# Reading a nanobody interface, mutation by mutation

The target is 12738_t:CDS:1, a protein from Ambispora, a genus of arbuscular mycorrhizal fungi; the sequence shown may be only one domain of it.

Target sequence: MSDKTYNVLYKPDTPSSVIDKHEADFKAQGAKVVRNKLYKGLMVTMPEANFTVFSAQKDPHIDTIEADGEVKTQ

The site lies mostly on helices. One helical stretch offers His22, Asp25, Phe26 and Gln29; another offers Asn50, Phe51, Thr52, Phe54, Ser55, Ala56 and Lys58. It is a greasy, aromatic surface edged with polar groups and a few charges.

The binder is a nanobody, numbered sequentially along the chain.

Starting binder sequence: QVQLQESGGGLVQAGGSLRLSCAASGNTDSINVMGWYRQAPGKEREFVAGIADGDTLYADSVKGRFTISRDNAKNTVYLQMNSLKPEDTAVYYCAALLRGRLLIYWGQGTQVTVSS

Structure prediction before any mutation:
């Protein structure tokens, strides 16, 4: 069983309540979640979450989601 | 608040085709994405396919063989499974995620058995 780490970046104007709900939802699925203090973001470690990531990419509060180790210039 | 009902499973020979359906009921306007997972005996549940509006996503193991589609008028999602292999044998689960939440709602599952 291998976990992947995803970096979720939120738009700067995102209410903390939205991020709180997402953090709780990830944790309810067994994920390890680290909340970033320097910018609005979550680092989420869980088994492959393609469907959840697909859904999150449609969320208007989320700027980007990237798998850890992915090289992206934007 | 959202319920998912799968149908269309069964026994099929290798190389054959099968079409799964998932009907959503309840607060269906809140659905952000729908899709399919599957779980073979002794294995973890794995992602198969997802659809949101016109965008689709497939697991590598099913690309080119499975097609997901949605009938918005019926709040129903379909999985057309072609060129079936014995390794596709599994319980297939419909899945949905609601707007603003990232917790998966599951259907009850439907069995697909592919014999050689």
């Amino acid at each position: 069983m291998s976990d992947k780490t995803y970096n979720v970046l939120y738009k700067p104007d995102t209410p903390s309540s939205v991020i709180d709900k997402h953090e709780a939802d990830f944790k309810a699925q067994g994920a390890k979640v680290v909340r970033n203090k320097l910018y609005k973001g979550l680092m989420v470690t869980m088994p492959e979450a393609n469907f959840t990531v697909f859904s999150a990419q449609k969320d208007p509060h989320i700027d980007t989601i990237e798998a850890d180790g992915e090289v992206k210039t934007q | 608040q959202v319920q998912l009902q799968e149908s269309g499973g069964g026994l099929v020979q290798a190389g054959g085709s099968l079409r799964l359906s998932c009907a959503a009921s309840g607060n269906t306007d809140s659905i952000n994405v729908m899709g399919w997972y599957r779980q073979a005996p002794g294995k973890e549940r794995e992602f198969v396919a997802g659809i949101a509006d016109g965008d689709t996503l497939y697991a590598d193991s099913v690309k080119g063989r499975f097609t997901i589609s949605r009938d918005n008028a019926k709040n129903t999602v379909y999985l057309q499974m072609n060129s079936l292999k014995p390794e596709d044998t599994a319980v297939y689960y419909c899945a949905a995620l609601l707007r603003g939440r990232l917790l998966i709602y599951w259907g009850q599952g439907t069995q697909v058995t592919v014999s050689s």

Its CDR3 covers much of the site, with Leu102 set among target residues His22, Phe26, Thr52 and Ala56. CDR1 and CDR2 reach target residues Phe54, Ser55 and Lys58.

Everything here, structures and outcomes alike, is computed, not measured. Each mutant is compared with the parent, the best design so far.

## Arginine in place of Thr56

Thr56 sits in CDR2 and only grazes the target's Phe54. What happens when a long, positively charged side chain replaces this small polar one?

Prediction: the mutant performs on a par with the parent in silico, and the parent stays. Arg56 still makes only slight contact with Phe54. The likely reason is that this position lies at the margin of the interface, where a change of size or charge matters little.

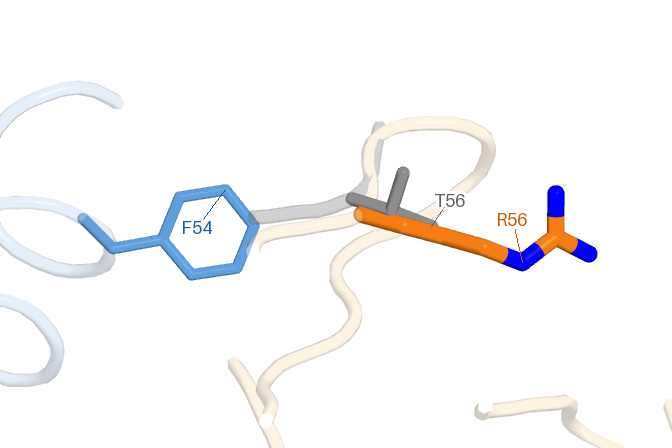
Arginine in place of Thr56, with the old side chain in gray, the new one in orange and the target's Phe54 in blue. Here and below, any dashes link polar atoms that lie close in one sampled model; the text goes by what most predictions agree on, which may be fewer bonds.

## Phenylalanine in place of Gly35

Gly35, in CDR1, has no side chain and makes only marginal contact with the target's Phe51. Can the interface take a large aromatic ring here?

Prediction: the mutant underperforms the parent in silico and is set aside. The model gives no dependable placement, so new contacts can't be read. Bulk is the probable problem, since a ring needs room that glycine never used.

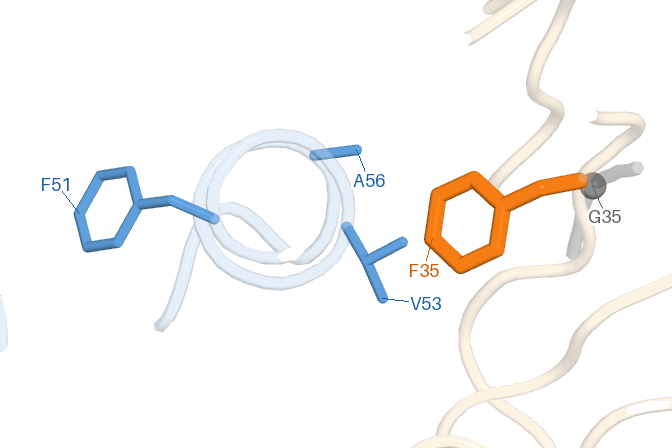
Phenylalanine in place of Gly35, near target residues Phe51, Val53 and Ala56.

## Valine in place of Ile104

Ile104 belongs to CDR3 and rests against the target's Phe51. Valine is also branched and greasy, but one carbon smaller. Does that carbon count?

Prediction: it seems to, as the mutant underperforms in silico and the parent is kept. No trustworthy contacts emerge for Val104. A plausible reading is that the smaller side chain covers less of the aromatic surface.

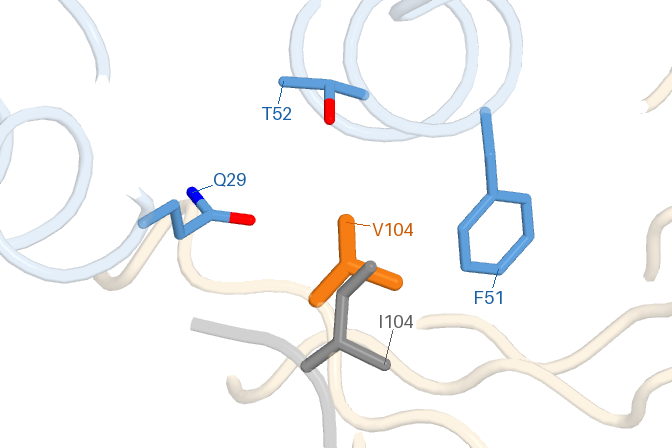
Valine in place of Ile104, with target residues Gln29, Phe51 and Thr52.

## Phenylalanine in place of Asp55

Asp55, in CDR2, packs against the target's Phe54 and Lys58 and forms a salt bridge with that lysine. Could an aromatic ring do better by favoring Phe54?

Prediction: no, this mutant underperforms the parent in silico, and Asp55 remains. The modelled interface is too uncertain to show where Phe55 goes. Phenylalanine carries no charge, so it cannot replace the salt bridge to Lys58, which probably accounts for the loss.

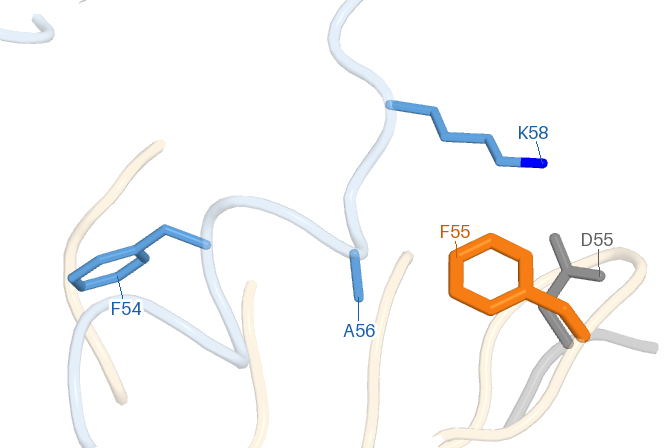
Phenylalanine in place of Asp55, with target residues Phe54, Ala56 and Lys58.

## Lysine in place of Arg101

Arg101, in CDR3, packs on the target's Asp25 and pairs with it in a salt bridge. Lysine keeps the positive charge. Is charge alone enough?

Prediction: apparently not. The mutant underperforms in silico, the parent stands, and the contacts of Lys101 are left unresolved. Arginine's broader head group can form more hydrogen bonds than lysine's, which may be why it suits an acidic partner better here.

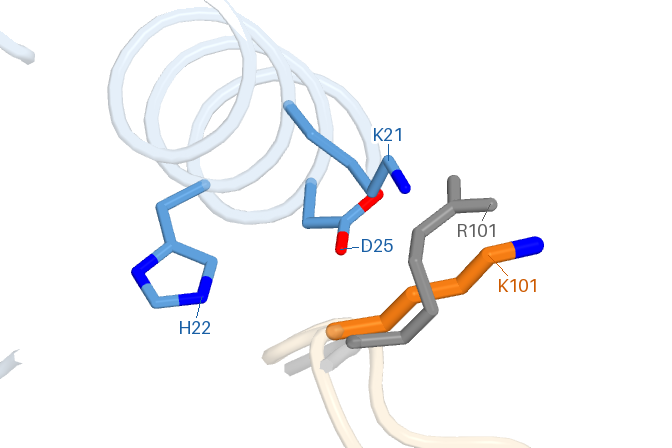
Lysine in place of Arg101, with target residues Lys21, His22 and Asp25.

## Histidine in place of Asn32

Asn32 lies in CDR1. Its side chain hydrogen-bonds to the target's Ser55, including that residue's backbone. Histidine can also form hydrogen bonds, but through a ring. Will it serve?

Prediction: the histidine mutant underperforms its parent in silico, so Asn32 is retained. There is no reliable view of what His32 touches. The ring is bulkier than asparagine's compact amide, and may fit this spot less well.

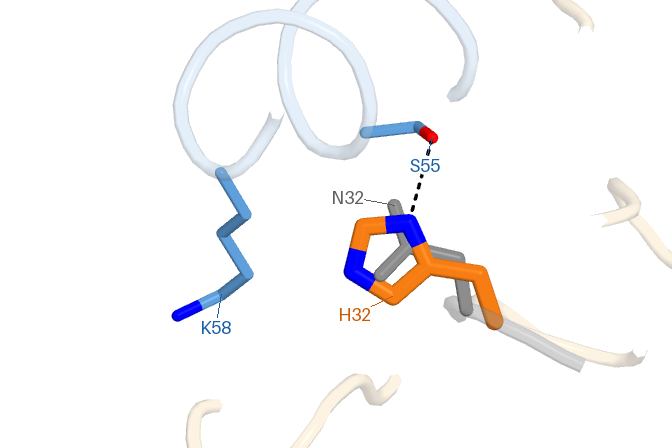
Histidine in place of Asn32, with target residues Ser55 and Lys58.

## Aspartate in place of Asn32

The same CDR1 residue, still bonded to the target's Ser55, now gives way to a side chain of nearly identical size that carries a negative charge. With the target's Lys58 nearby, does the charge help?

Prediction: it does not; the mutant underperforms in silico and the parent is unchanged. The placement of Asp32 is again unclear. Since size hardly differs, the likely cause is the exchange of a neutral amide for a charged acid.

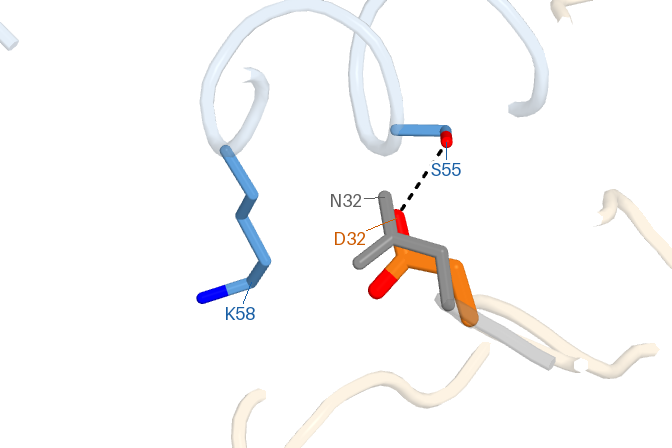
Aspartate in place of Asn32, with target residues Ser55 and Lys58.

## Leucine in place of Val33

Val33, in CDR1, packs against the target's Phe51, Phe54 and Ser55. Leucine is greasy too, and slightly larger. Does the extra reach improve the packing?

Prediction: the larger side chain underperforms in silico, and valine stays in the parent. Contacts for Leu33 can't be assigned with confidence. The chemistry is so similar that size and shape are the natural suspects, with leucine perhaps too long for the space.

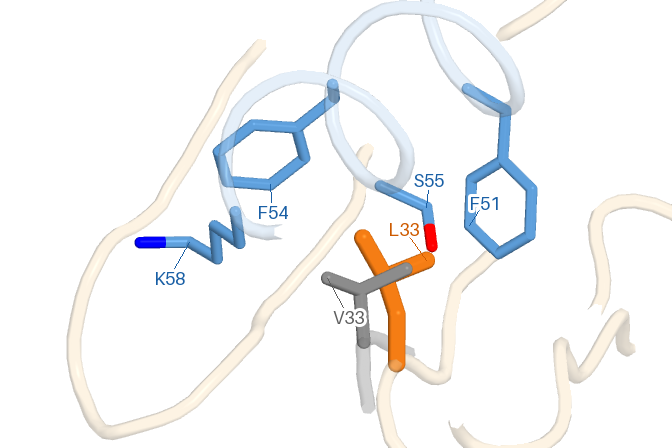
Leucine in place of Val33, with target residues Phe51, Phe54, Ser55 and Lys58.

## Phenylalanine in place of Leu102

Leu102, in CDR3, packs on the target's His22, Phe26, Thr52 and Ala56, while its backbone hydrogen-bonds to Asp25 and Gln29. What does an aromatic ring do in the same place?

Prediction: the mutant outperforms the parent in silico by a wide margin and becomes the new parent. Phe102 keeps all of those contacts, backbone bonds included, and adds the target's Ser55 and Ile62. Nearby, binder residue Leu103 gains contact with the target's Ala28. The larger ring probably covers more of this greasy surface.

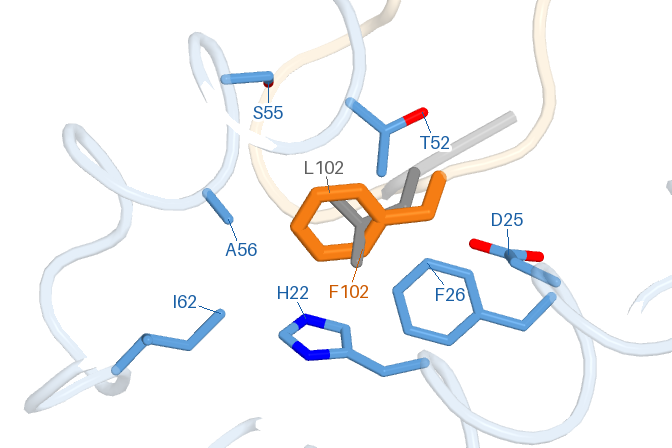
Phenylalanine in place of Leu102, with target residues His22, Asp25, Phe26, Thr52, Ser55, Ala56 and Ile62.

## Isoleucine in place of Leu103

In the new parent, Leu103 of CDR3 packs on the target's Ala28. Isoleucine has the same number of carbons, but branches closer to the backbone. Can shape alone matter?

Prediction: yes, this mutant outperforms its parent in silico, and Ile103 is carried forward. The contact moves from Ala28 to the target's Asp25 and Gln29. As the two side chains are equally greasy, the different branching is the likeliest source of the gain.

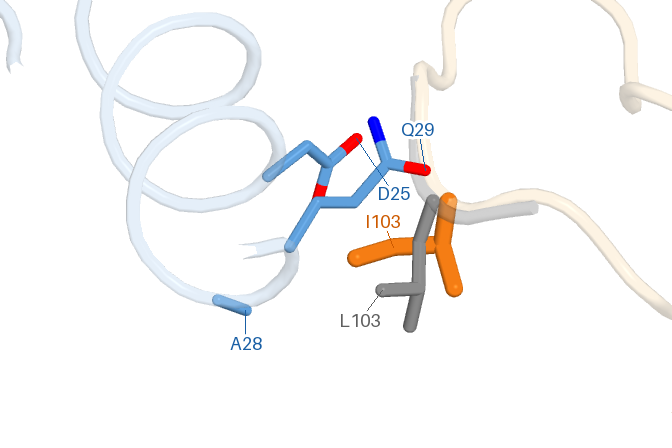
Isoleucine in place of Leu103, with target residues Asp25, Ala28 and Gln29.

## Lysine in place of Gly50

Gly50, in CDR2, just brushes the target's Phe54. Is there space, and use, for a long charged side chain?

Prediction: the lysine mutant underperforms by a wide margin in silico, and the parent keeps its glycine. No firm position for Lys50 can be given. Both added bulk and a charge close to aromatic residues could be to blame.

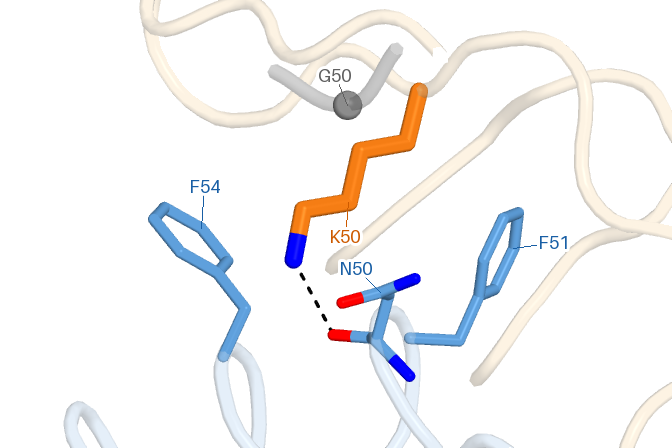
Lysine in place of Gly50, with target residues Asn50, Phe51 and Phe54.

## Glutamine in place of Asn32

Asn32 still hydrogen-bonds to the target's Ser55 through its side chain. Glutamine has the same amide on a longer arm. Is the exchange tolerated?

Prediction: it is, with the mutant matching the parent in silico but not displacing it. Gln32 gives up the bonds to Ser55 and packs on the target's Lys58 instead. The new contact may offset the lost ones, and a neutral amide appears acceptable here at either length.

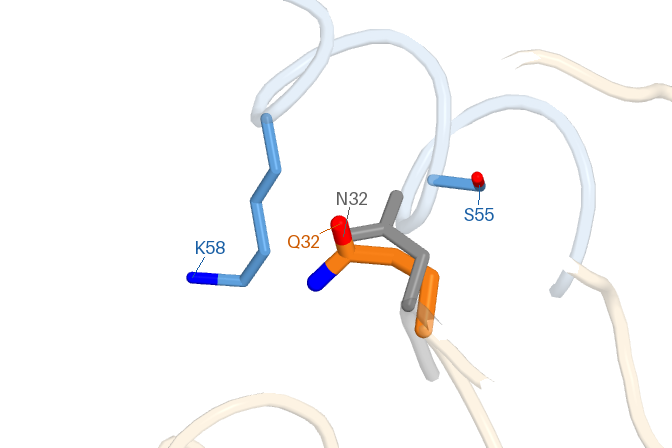
Glutamine in place of Asn32, with target residues Ser55 and Lys58.

## Serine in place of Asp29, glycine in place of Ala52, arginine in place of Thr56

Three mutations arrive together. Asp29, in CDR1, has no lasting contact with the target. Ala52, in CDR2, packs on the target's Phe54 and Lys58. Thr56, also in CDR2, grazes Phe54. What is their joint effect?

Prediction: the triple mutant outperforms the parent by a wide margin in silico, and all three mutations are carried forward. Ser29 still has no steady partner, Gly52 touches Phe54 and Lys58 only lightly, and Arg56 remains marginal. Elsewhere in the binder, Val33 gains packing on the target's Lys58 and Leu57 on Asn50, while Asp55 loses its packing on Lys58. These modest shifts don't explain so large a gain, and the credit can't be divided among the three.

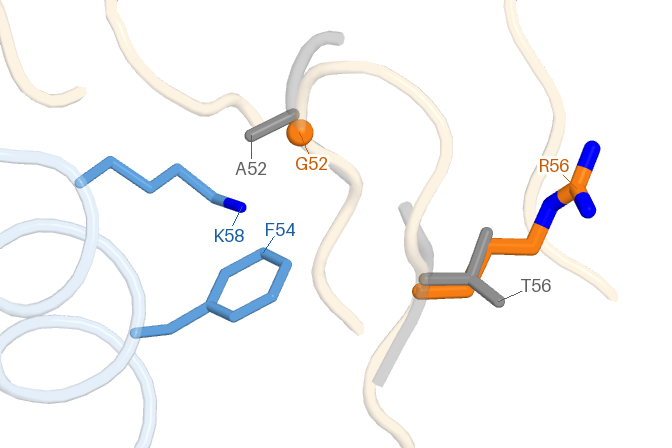
Glycine in place of Ala52 and arginine in place of Thr56, with target residues Phe54 and Lys58.

## Valine in place of Ile104, in the current parent

Ile104 again packs on the target's Phe51, but CDR3 now contains Phe102 and Ile103 beside it. Does the new setting make valine acceptable?

Prediction: the valine mutant underperforms the parent by a wide margin in silico, so isoleucine stays. Its interface is not defined well enough to list contacts. The smaller greasy surface offered to Phe51 is again the plausible reason.

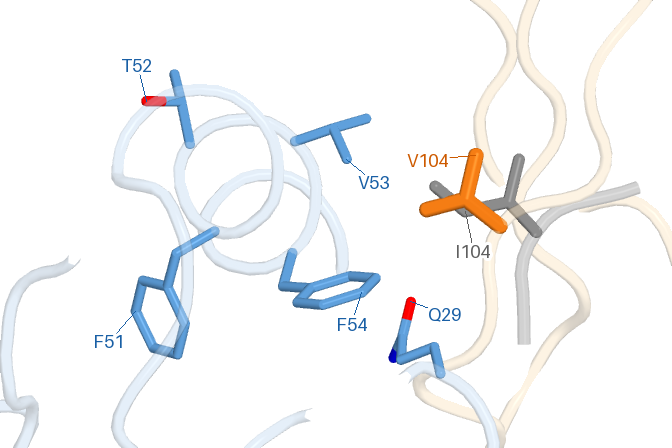
Valine in place of Ile104 in the current parent, with target residues Gln29, Phe51, Thr52, Val53 and Phe54.

## Valine in place of Phe102

Phe102 packs on the target's His22, Phe26, Thr52, Ser55, Ala56 and Ile62, and its backbone bonds to Asp25 and Gln29. How much of this can a small greasy side chain preserve?

Prediction: too little, it seems, for the mutant underperforms by a wide margin in silico and the parent holds. Val102 keeps the backbone bonds and the packing on His22, Phe26 and Thr52, and adds Asp25, but loses Ser55, Ala56 and Ile62. Among other binder residues, Ile103 gains the target's Gln29 and Phe47 loses Asn50. Valine is probably too small to fill the space of the ring.

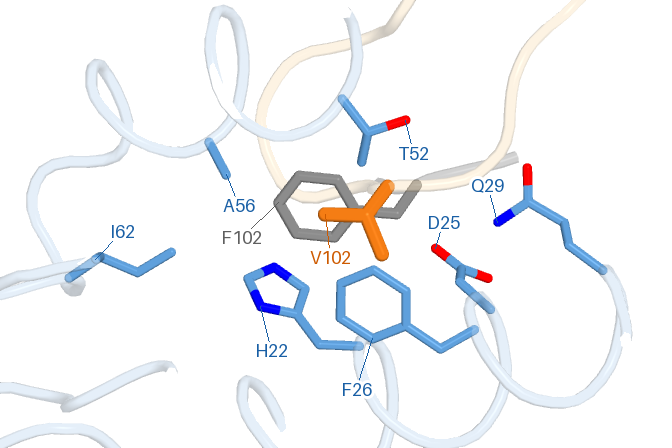
Valine in place of Phe102, with target residues His22, Asp25, Phe26, Gln29, Thr52, Ala56 and Ile62.

## Glutamate in place of Ala95

Ala95, at the start of CDR3, packs on the target's Phe51. What if this small neutral side chain becomes a longer, negatively charged one?

Prediction: the glutamate mutant underperforms the parent by a wide margin in silico, and alanine is kept. Glu95 still packs on Phe51. Arg101 gains packing on the target's Asp25 and Ile104 on Gln29, while Leu57 loses Asn50. The contact changes alone don't account for the drop; a charge held against an aromatic residue is a reasonable suspect.

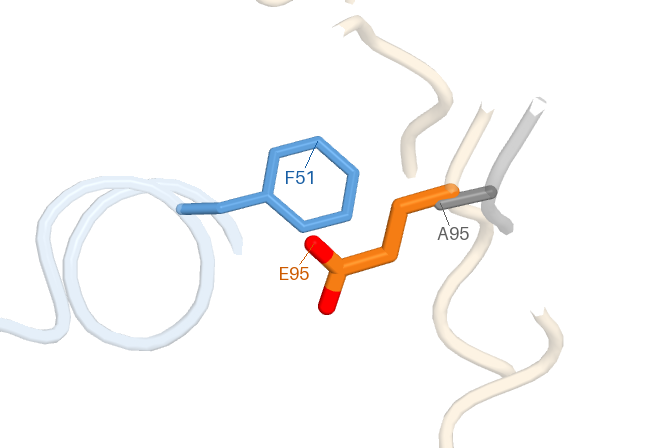
Glutamate in place of Ala95, with the target's Phe51.

## Leucine in place of Arg101, methionine in place of Phe102, valine in place of Ile104

Three CDR3 residues change at once. Arg101 packs on the target's Lys21 and forms a salt bridge with Asp25; Phe102 fills its broad greasy site; Ile104 packs on Phe51. Can three greasy replacements hold the loop in place?

Prediction: the triple mutant underperforms by a wide margin in silico, leaving the parent as it was. Leu101 keeps Lys21 but not the salt bridge. Met102 keeps His22, Phe26, Ala56 and the backbone bonds, but loses Thr52, Ser55 and Ile62. Val104 still packs on Phe51 and adds a backbone bond to Gln29. Leu97 gains Thr52, while Gly100 loses its backbone bond to His22. The lost charge pair and reduced packing both fit the result, but their shares can't be separated.

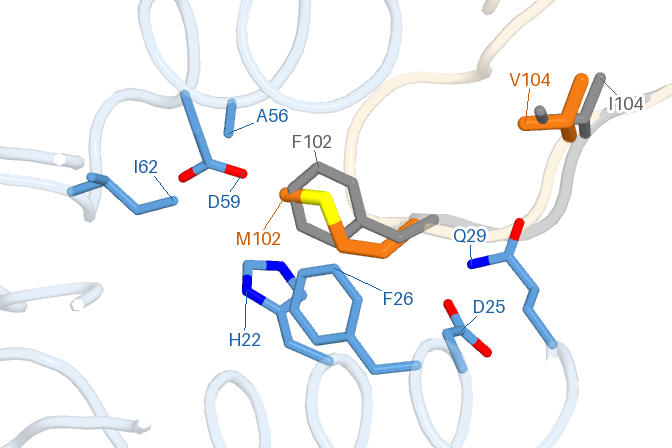
Methionine in place of Phe102 and valine in place of Ile104, with target residues His22, Asp25, Phe26, Gln29, Ala56, Asp59 and Ile62.

## Glutamate in place of Phe102

Phe102 has the same broad set of target contacts as before. Could a negatively charged side chain live among them?

Prediction: the glutamate mutant underperforms the parent by a wide margin in silico, and Phe102 remains. No confident contacts can be described. A charged side chain is a poor match for the greasy surface around the target's Phe26 and Ile62, which likely explains the failure.

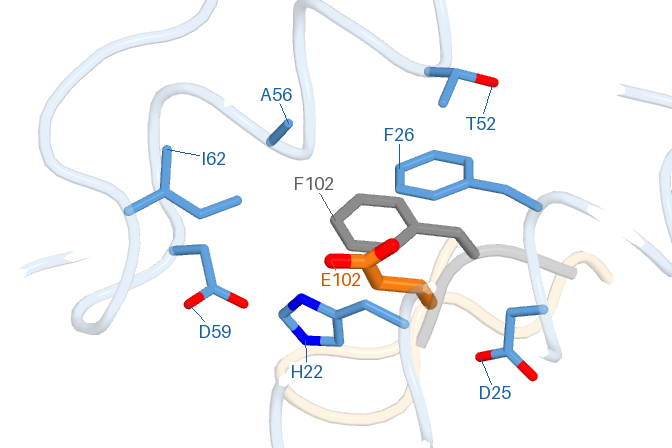
Glutamate in place of Phe102, laid onto the earlier design's pose, with target residues His22, Asp25, Phe26, Thr52, Ala56, Asp59 and Ile62.

## The best design

The overall best is the parent that carries Ser29, Gly52, Arg56, Phe102 and Ile103. It outperforms the starting binder by a wide margin in silico, with a confidently predicted interface.

Final binder sequence: QVQLQESGGGLVQAGGSLRLSCAASGNTSSINVMGWYRQAPGKEREFVAGIGDGDRLYADSVKGRFTISRDNAKNTVYLQMNSLKPEDTAVYYCAALLRGRFIIYWGQGTQVTVSS

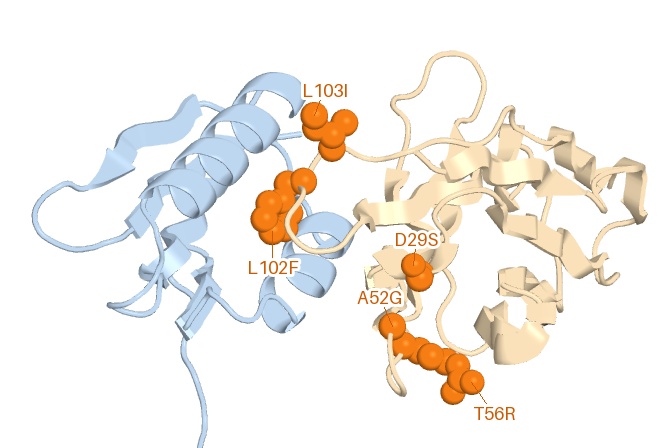
The whole final complex, with the target in pale blue, the binder in pale orange and the side chains that differ from the start as orange spheres.

## What this target wants from a binder

The predictions favor a CDR3 that presents a large aromatic side chain at position 102, facing the target's His22, Phe26, Thr52, Ser55, Ala56 and Ile62. Phenylalanine is preferred to leucine, valine and glutamate there; methionine was tried only alongside other mutations. Beside it, isoleucine is favored over leucine at 103, and over valine at 104, where it meets the target's Phe51.

Charge appears useful where it has a partner. Arg101 faces the target's Asp25, and lysine does not replace it. Asp55 pairs with the target's Lys58, and phenylalanine is a poor substitute. Near the target's Phe51, the small, neutral Ala95 is favored over glutamate.

In CDR1, position 32 seems to accept a neutral amide, asparagine or glutamine, but not histidine or aspartate. Valine suits 33 better than leucine. Glycine is favored at 35 over phenylalanine and at 50 over lysine, which argues against adding bulk at either place.

Some doubt remains. Arginine at 56 is neutral alone in the starting binder, and the large gain seen when it joins Ser29 and Gly52 belongs to the group. The predictions favor keeping those three together until each is tested separately.